# Mutating a minibinder against a Streptomyces 4'-phosphopantetheinyl transferase family protein

Target sequence: MLISSGLEFSLSYSGDLVLIGAASGPIGVDVEPAPQLEVAEQLAKSLHPAECEEVETALPEDRPAVFARLWARKEAYLKGLGTGLGRDAAADDVRGDLPGWCLTDLPVDSGYAAALAVGSTAPSTLLLHRALPG

Starting binder: MSEIDKKFARFLKKFAEDNNASILVIAMRAEVFRRIMEVLEGPEDSEEELEEGYEEIREILEEEEKQ

This is the structural model for those sequences.
Amino acid sequence: MLISSGLEFSLSYSGDLVLIGAASGPIGVDVEPAPQLEVAEQLAKSLHPAECEEVETALPEDRPAVFARLWARKEAYLKGLGTGLGRDAAADDVRGDLPGWCLTDLPVDSGYAAALAVGSTAPSTLLLHRALPG
Amino acid sequence: MSEIDKKFARFLKKFAEDNNASILVIAMRAEVFRRIMEVLEGPEDSEEELEEGYEEIREILEEEEKQ
Repeated sequence: MLISSGLEFSLSYSGDLVLIGAASGPIGVDVEPAPQLEVAEQLAKSLHPAECEEVETALPEDRPAVFARLWARKEAYLKGLGTGLGRDAAADDVRGDLPGWCLTDLPVDSGYAAALAVGSTAPSTLLLHRALPG
Repeated sequence: MSEIDKKFARFLKKFAEDNNASILVIAMRAEVFRRIMEVLEGPEDSEEELEEGYEEIREILEEEEKQ
């Protein structure tokens, strides 16, 4: 039951970071650590071919961050889609928006990537509140 | 949905409305999140206690602009 409060939520945490998204419609948020280089290169092979190419054409020292950005966007999108069968990680190219969805990178600490996915084309106002002391 | 989840949802809705936002995203340290959850678990036997809890959470979220 998604509408008892009129607000939908998505929660993600990784390491010392917690990310919460809330909206009146479909929403997903995700935060991911940048993996070690070898792991990023291995996991990139399971992405959409264009995403994999973006990882592989980046300088090696940048590949962990590029992968983490794409993965966070993909996970946010999949969370926003909701339940049902898991969608193949290679099926969608999350480098841009998807039909009916707007994907946005969220600023977080170095070594992590975070993303927001909202399932709406209506005009909206976004408040990003950062409670990241220290 | 747990009672804590319902209380947090009500706070998030009010926080978004007070800031005239249709989409709210909050990024925080785990310690900040834990403090918020402790407030939500606190006493709520009166409207005054509920209001004090909401104000405390707002103060927690707003104090971090110190660098």

All structures and outcomes here are computed predictions, and none has been checked by experiment.

## R29D/F33V

Q: Binder R29 forms a salt bridge with target D109 and contacts D16, L132 and P133. Binder F33 rests on target V18 and I20. What does R29D/F33V do?

A: It is expected to reduce affinity sharply. D29 keeps only target P133, and V33 only V18. An aspartate is probably unwelcome among the target's acids, and valine seems too short to cover the hydrophobic patch.

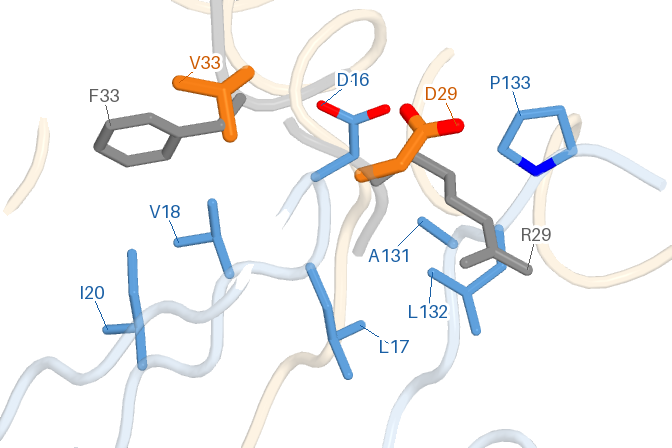
R29D/F33V near target D16, V18, I20 and P133, with old side chains gray, new ones orange and target residues blue. Here and below, any dashes link polar atoms that lie close in one sampled model; some don't hold up in repeat predictions, and the text doesn't count them.

## F8R/A21L/L24M

Q: Binder F8 lies against target I20, A21 grazes T125 and L127, and L24 pairs its backbone with A22 while touching L127. How does F8R/A21L/L24M fare?

A: This is a far poorer predicted binder, and the model cannot place it reliably. Putting a charge against hydrophobic target I20 is a plausible cause, though the other mutations may contribute.

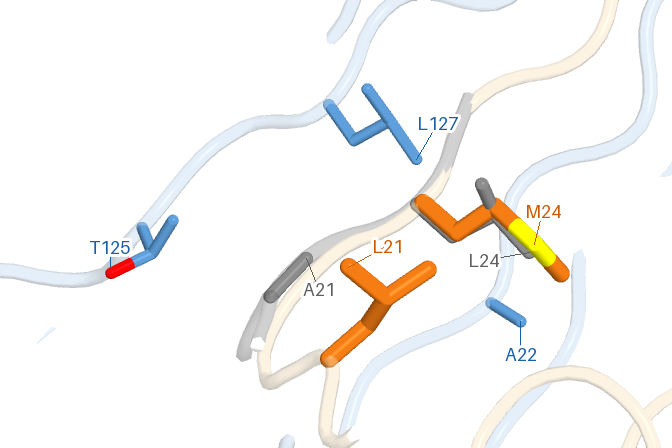
L24M and A21L beside target A22, T125 and L127.

## N20P/S22T

Q: Binder loop residues N20 and S22 both hydrogen-bond to target T125. What happens with N20P/S22T?

A: The mutant is predicted to destabilize the complex. P20 hardly reaches target T125, and T22 retains only part of serine's bonding. Proline has no backbone NH and restricts the chain's shape, which may suit this loop badly.

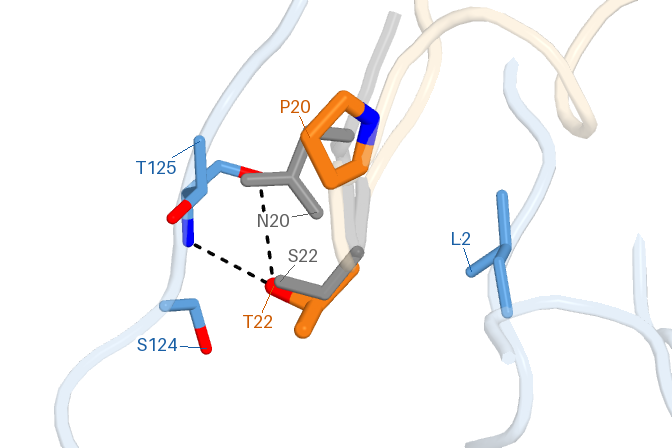
S22T and N20P beside target S124 and T125.

## F15Q/M28I

Q: Binder F15 leans on target H129, while M28 meets target V18 through both backbone and side chain. What comes of F15Q/M28I?

A: Predicted affinity is about the same, so the starting design stays. Q15 hydrogen-bonds to target H129, and I28 keeps the backbone bond while shifting its side chain to I20 and A131. These look like even trades.

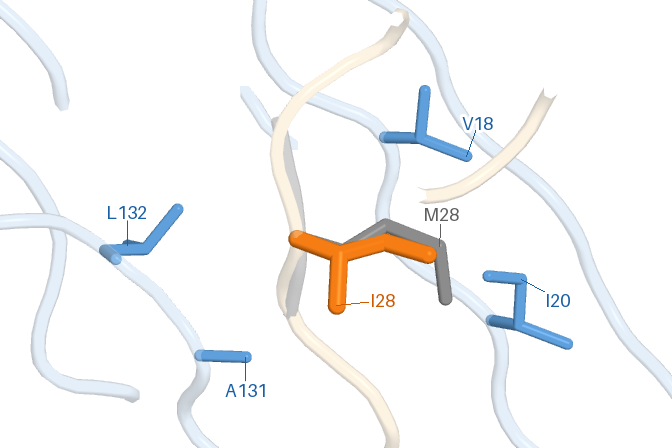
M28I among target V18, I20, A131 and L132.

## S22D/M28L/E62K

Q: Binder S22 hydrogen-bonds to target T125, M28 sits on V18, and E62 only brushes H129. How does S22D/M28L/E62K compare?

A: It is expected to enhance affinity and becomes the best design so far. D22 still bonds to the backbone of target T125 and now fits against S124 and T125. L28 keeps just the backbone bond to target V18, and K62 stays peripheral. A snugger loop may help, but no mutation can be credited alone.

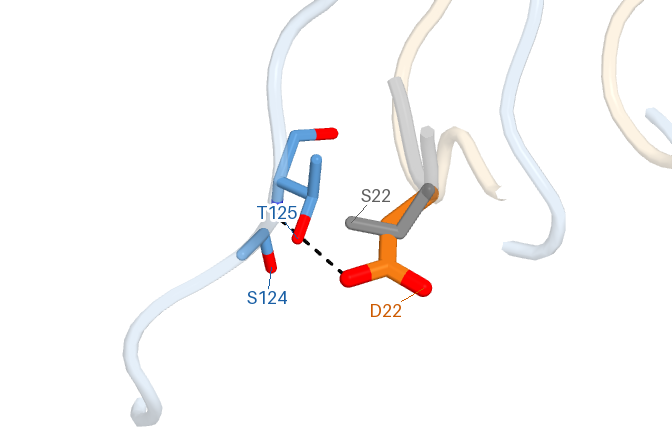
S22D next to target S124 and T125.

## D22S/I26A/L28N

Q: Binder D22 holds target S124 and T125. In the binder's strand, I26 pairs with target I20 and also touches H129, while L28 pairs with V18. What does D22S/I26A/L28N do?

A: Predicted affinity falls steeply, and no dependable binding pose emerges. Serine at 22 served in the starting design, so suspicion falls on stripping hydrophobic bulk from the strand.

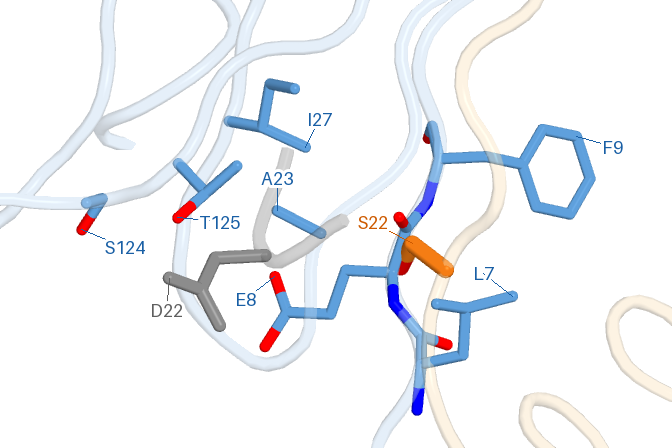
D22S, overlaid on the earlier pose, near target S124 and T125.

## K13E/L28A

Q: Binder K13 touches target S5, and L28 makes a backbone bond with V18. What is the effect of K13E/L28A?

A: The result is a poorer predicted binder. E13 moves to target L7, and A28 keeps the backbone bond and touches A131. Binder V25 and I26 lose side-chain contacts with target L106 and I20, so alanine may leave the strand less well supported.

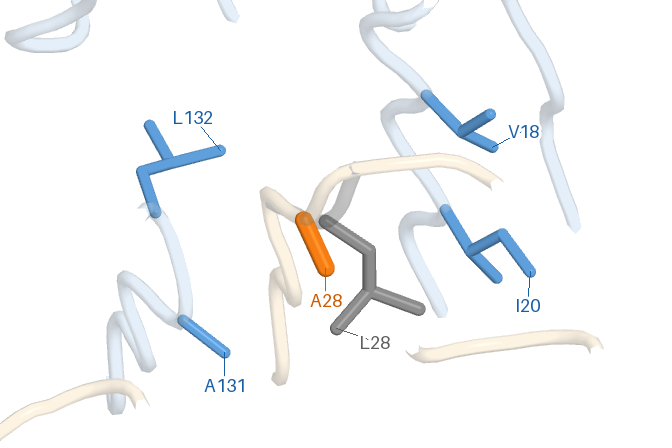
L28A among target V18, I20, A131 and L132.

## A30S/F33P/R58K

Q: Binder A30 bonds through its backbone to target D16, F33 covers Y13, V18 and I20, and R58 has no lasting target contact. How does A30S/F33P/R58K fare?

A: The complex is predicted to be strongly destabilized. S30 keeps a backbone bond to target D16, P33 reaches only V18, and K58 stays out of contact. Proline is the likely problem, since it removes the aromatic cover and can distort the binder's second helix.

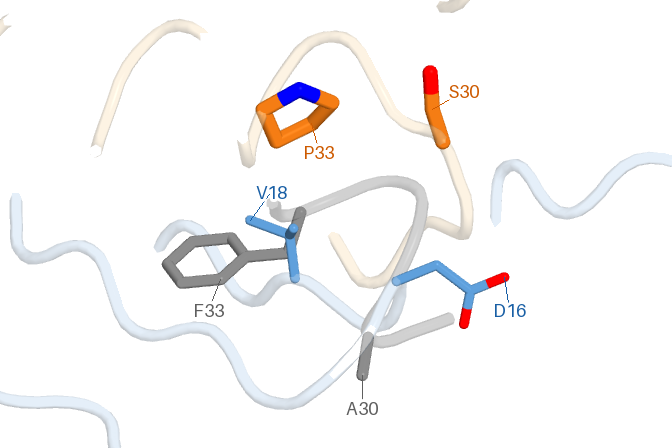
F33P and A30S near target D16 and V18, with the old binder overlaid on the new pose.

## L12N/I26V/A27G

Q: Binder L12 nestles against target F9, I20 and A22. Binder I26 pairs with target I20, and A27 with H129 and A131. What follows from L12N/I26V/A27G?

A: Affinity is expected to drop greatly, with the binder's placement left uncertain. Asparagine brings a polar group to a hydrophobic patch, valine trims the packing, and glycine loosens a strand. Any of these could be responsible.

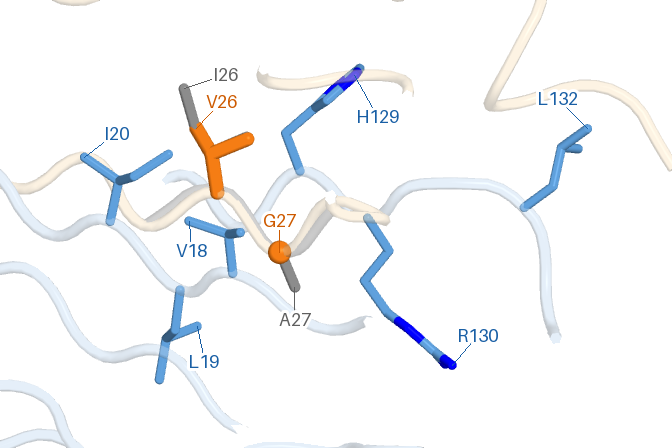
A27G and I26V near target I20, H129 and L132.

## K13L/E31D/Q67A

Q: Binder K13 contacts target S5, E31 skims D16, and the terminal Q67 rests on P133. What does K13L/E31D/Q67A change?

A: It is predicted to destabilize the complex. L13 and A67 make only glancing contact, and D31 brings its negative charge close to target D16. Binder R29 also stops packing against that aspartate, so repulsion may be part of the cost.

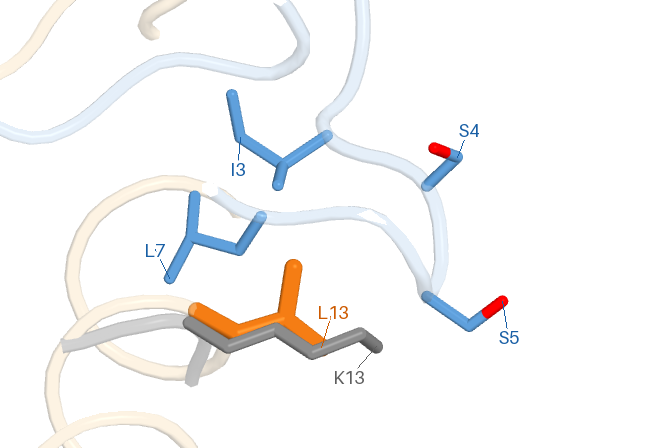
K13L near target S5 and L7.

## F15L/K62I

Q: In the best design so far, binder F15 only grazes target L127 and H129, and K62 just reaches H129. What about F15L/K62I?

A: Expected affinity is essentially unchanged, and the mutant is not kept. Neither new residue holds a target contact, but there was probably little to lose.

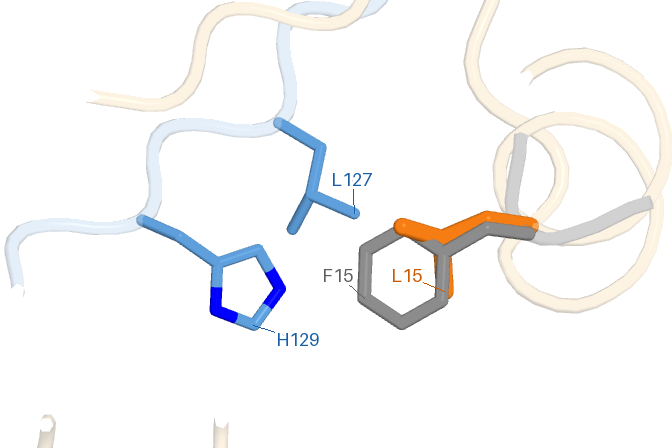
F15L near target L127 and H129.

## L24E/E65L

Q: Binder L24 pairs with target A22 and lies on L127, while E65 touches H129. How does L24E/E65L turn out?

A: This mutant is expected to reduce affinity. E24 keeps the backbone bond but loses target L127, although L65 adds a contact with R130. Glutamate is probably a poor substitute for leucine against a hydrophobic neighbor.

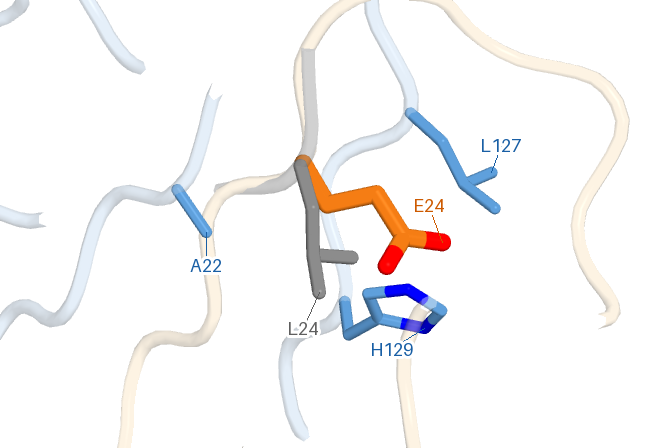
L24E beside target A22, L127 and H129.

## L12F/L28M/F33Y

Q: Binder L12 contacts target F9, I20 and A22, L28 pairs with V18, and F33 spans Y13, V18 and I20. What does L12F/L28M/F33Y do?

A: It makes a poorer predicted binder. M28 gains packing on target V18 and I20, but F12 loses A22 and Y33 loses Y13. The larger side chains may fit this surface less closely.

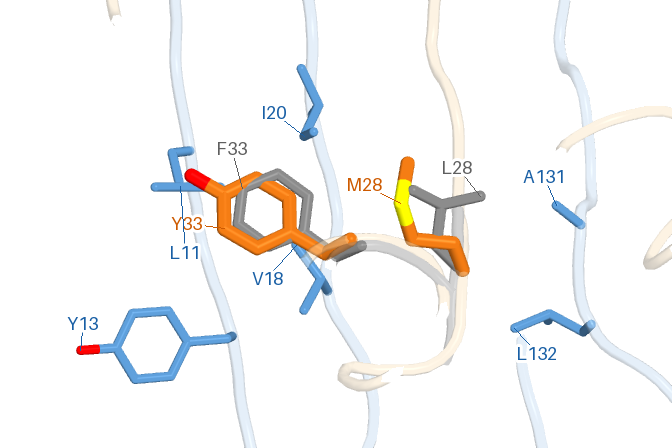
L28M and F33Y near target Y13, V18 and I20.

## K6E/A30R/E31S

Q: Binder K6 has no regular target contact, A30 bonds to target D16, and E31 barely reaches it. What comes of K6E/A30R/E31S?

A: Predicted stability hardly moves, and the mutations are dropped. R30 keeps the bonds to target D16 and adds Y13, G15 and V18. E6 touches target M1, and S31 remains marginal. Position 30 apparently has room for a long side chain, though the extra contacts bring no evident gain.

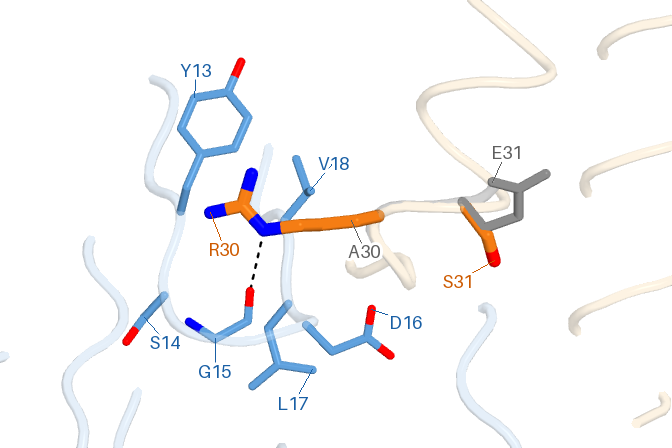
A30R and E31S near target Y13, G15, D16 and V18.

## F8L/A16M

Q: In the binder's first helix, F8 lies on target I20, while A16 makes no consistent contact. How does F8L/A16M compare?

A: The pair is predicted to stabilize the complex, giving a new best design so far. L8 settles against target F9, and M16 reaches L7 and A22. Methionine plausibly fills hydrophobic space that alanine left empty, though neither mutation is tested alone.

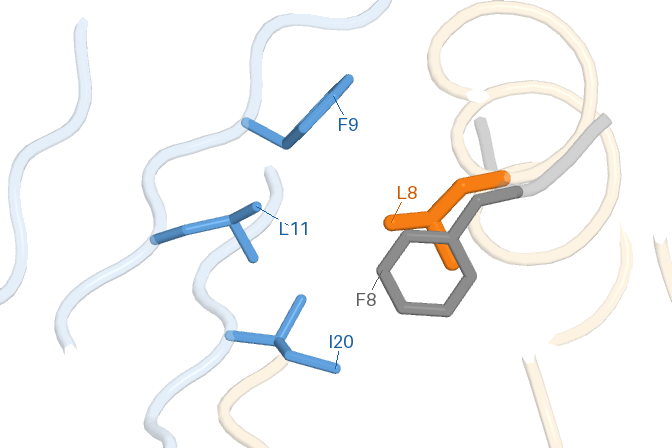
F8L near target F9, L11 and I20.

## R29I/A30L

Q: Binder R29 now forms salt bridges with target D16 and D109, and A30 bonds to D16. What happens with R29I/A30L?

A: Expected affinity plunges, and the model finds no convincing pose. Isoleucine cannot replace the salt bridges. Since position 30 has accommodated arginine, losing R29 seems the likelier cause, though leucine may add to it.

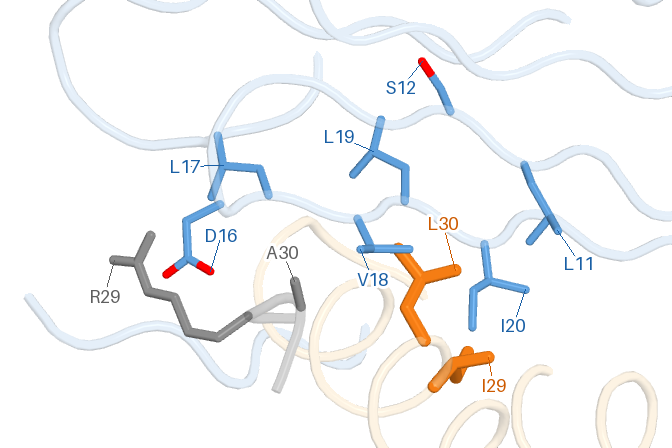
R29I and A30L, overlaid on the earlier pose, near target D16 and V18.

## K13E/A21V

Q: Binder K13 hydrogen-bonds to the backbone of target S5 and touches L7, while A21 skims T125 and L127. What does K13E/A21V do?

A: Predicted binding is about level, so the best design so far stands. E13 gives up the hydrogen bond, and V21 only brushes target L126. Lysine's contacts appear dispensable, which points to L28A as the likelier cost in K13E/L28A.

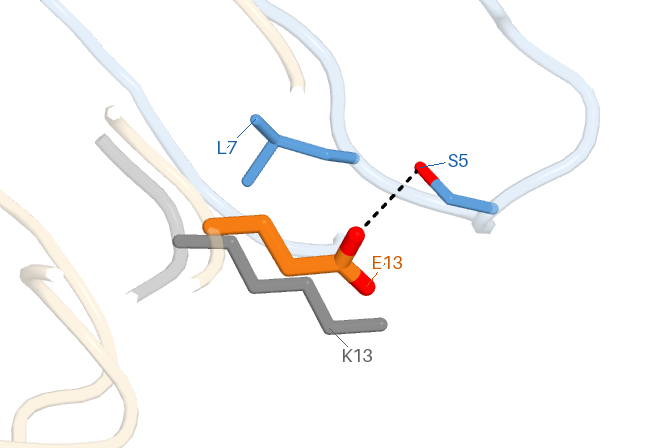
K13E near target S5 and L7.

## K13E/A30S

Q: Binder K13 contacts target S5 and L7, and A30 sits against D16. How does K13E/A30S fare?

A: No real change in affinity is expected, and the mutant is set aside. E13 again makes only faint contact, while S30 keeps alanine's bonds and adds one to the backbone of target D16. This tolerance supports blaming proline in A30S/F33P/R58K.

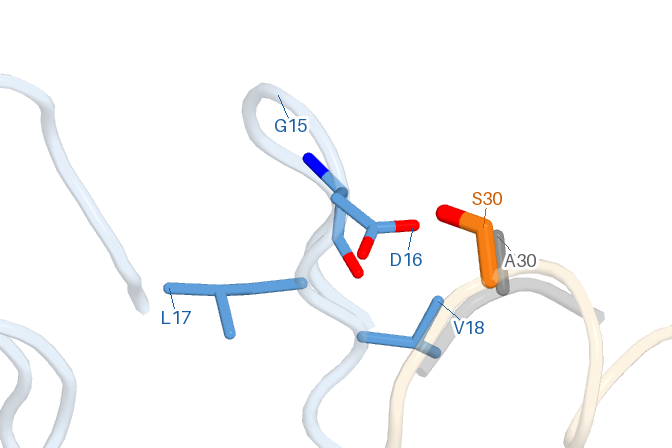
A30S near target G15, D16 and V18.

## F15Y/A30S

Q: Binder F15 now rests on target L127, and A30 bonds to D16. What is the effect of F15Y/A30S?

A: It is a comparable predicted binder and is not carried forward. Y15 keeps target L127 and hydrogen-bonds to H129, while S30 again adds a bond to D16. These bonds may merely replace ones otherwise made with water.

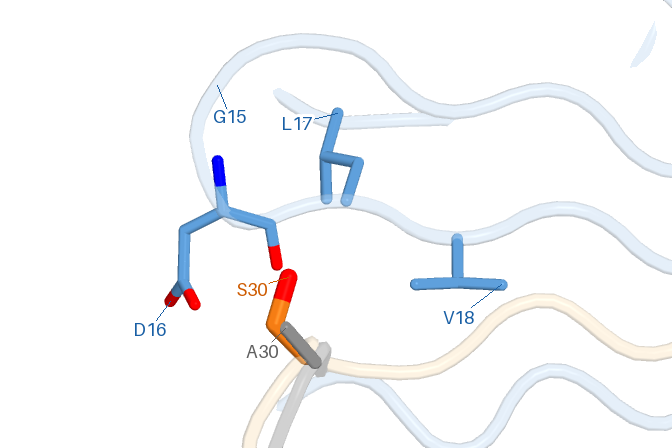
A30S beside target D16, L17 and V18.

## The final design

The overall best is F8L/A16M/S22D/M28L/E62K. It is a far better predicted binder than the start, with a confidently modelled interface.

Final sequence: MSEIDKKLARFLKKFMEDNNADILVIALRAEVFRRIMEVLEGPEDSEEELEEGYEEIREILKEEEKQ

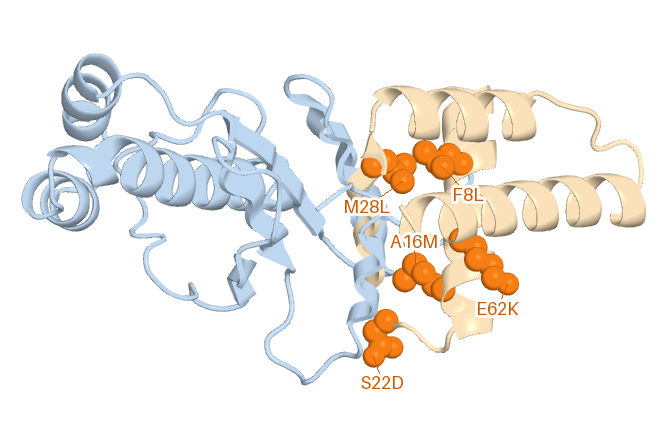
The final complex, with the target pale blue, the binder pale orange and side chains that differ from the start as orange spheres.

## What this target wants

The predictions favor a binder strand that pairs its backbone with target V18, I20 and A22 on one side and T125, L127, H129 and A131 on the other. Binder I23 and V25 face hydrophobic residues such as target V118 and L116, and positions 24, 26 and 28 also do best with sizable hydrophobic side chains. Aspartate suits position 22 at the strand's entrance. At its far end, arginine at 29 complements target D16 and D109.

The favored helices supply more hydrophobic cover: leucines at binder 8 and 12 and methionine at 16 for target L7, F9, I20 and A22, and phenylalanine at 33 for target Y13, V18 and I20. Binder positions 13, 15, 30 and 62 appear more forgiving, and extra hydrogen bonds at 15 and 30 bring no predicted gain.

Because the mutations come in groups, the warnings are inferences. The predictions disfavor replacing binder R29, shrinking the strand's side chains, putting polar or charged residues on the hydrophobic patches, bringing acid closer to target D16, and placing proline at binder 20 or 33.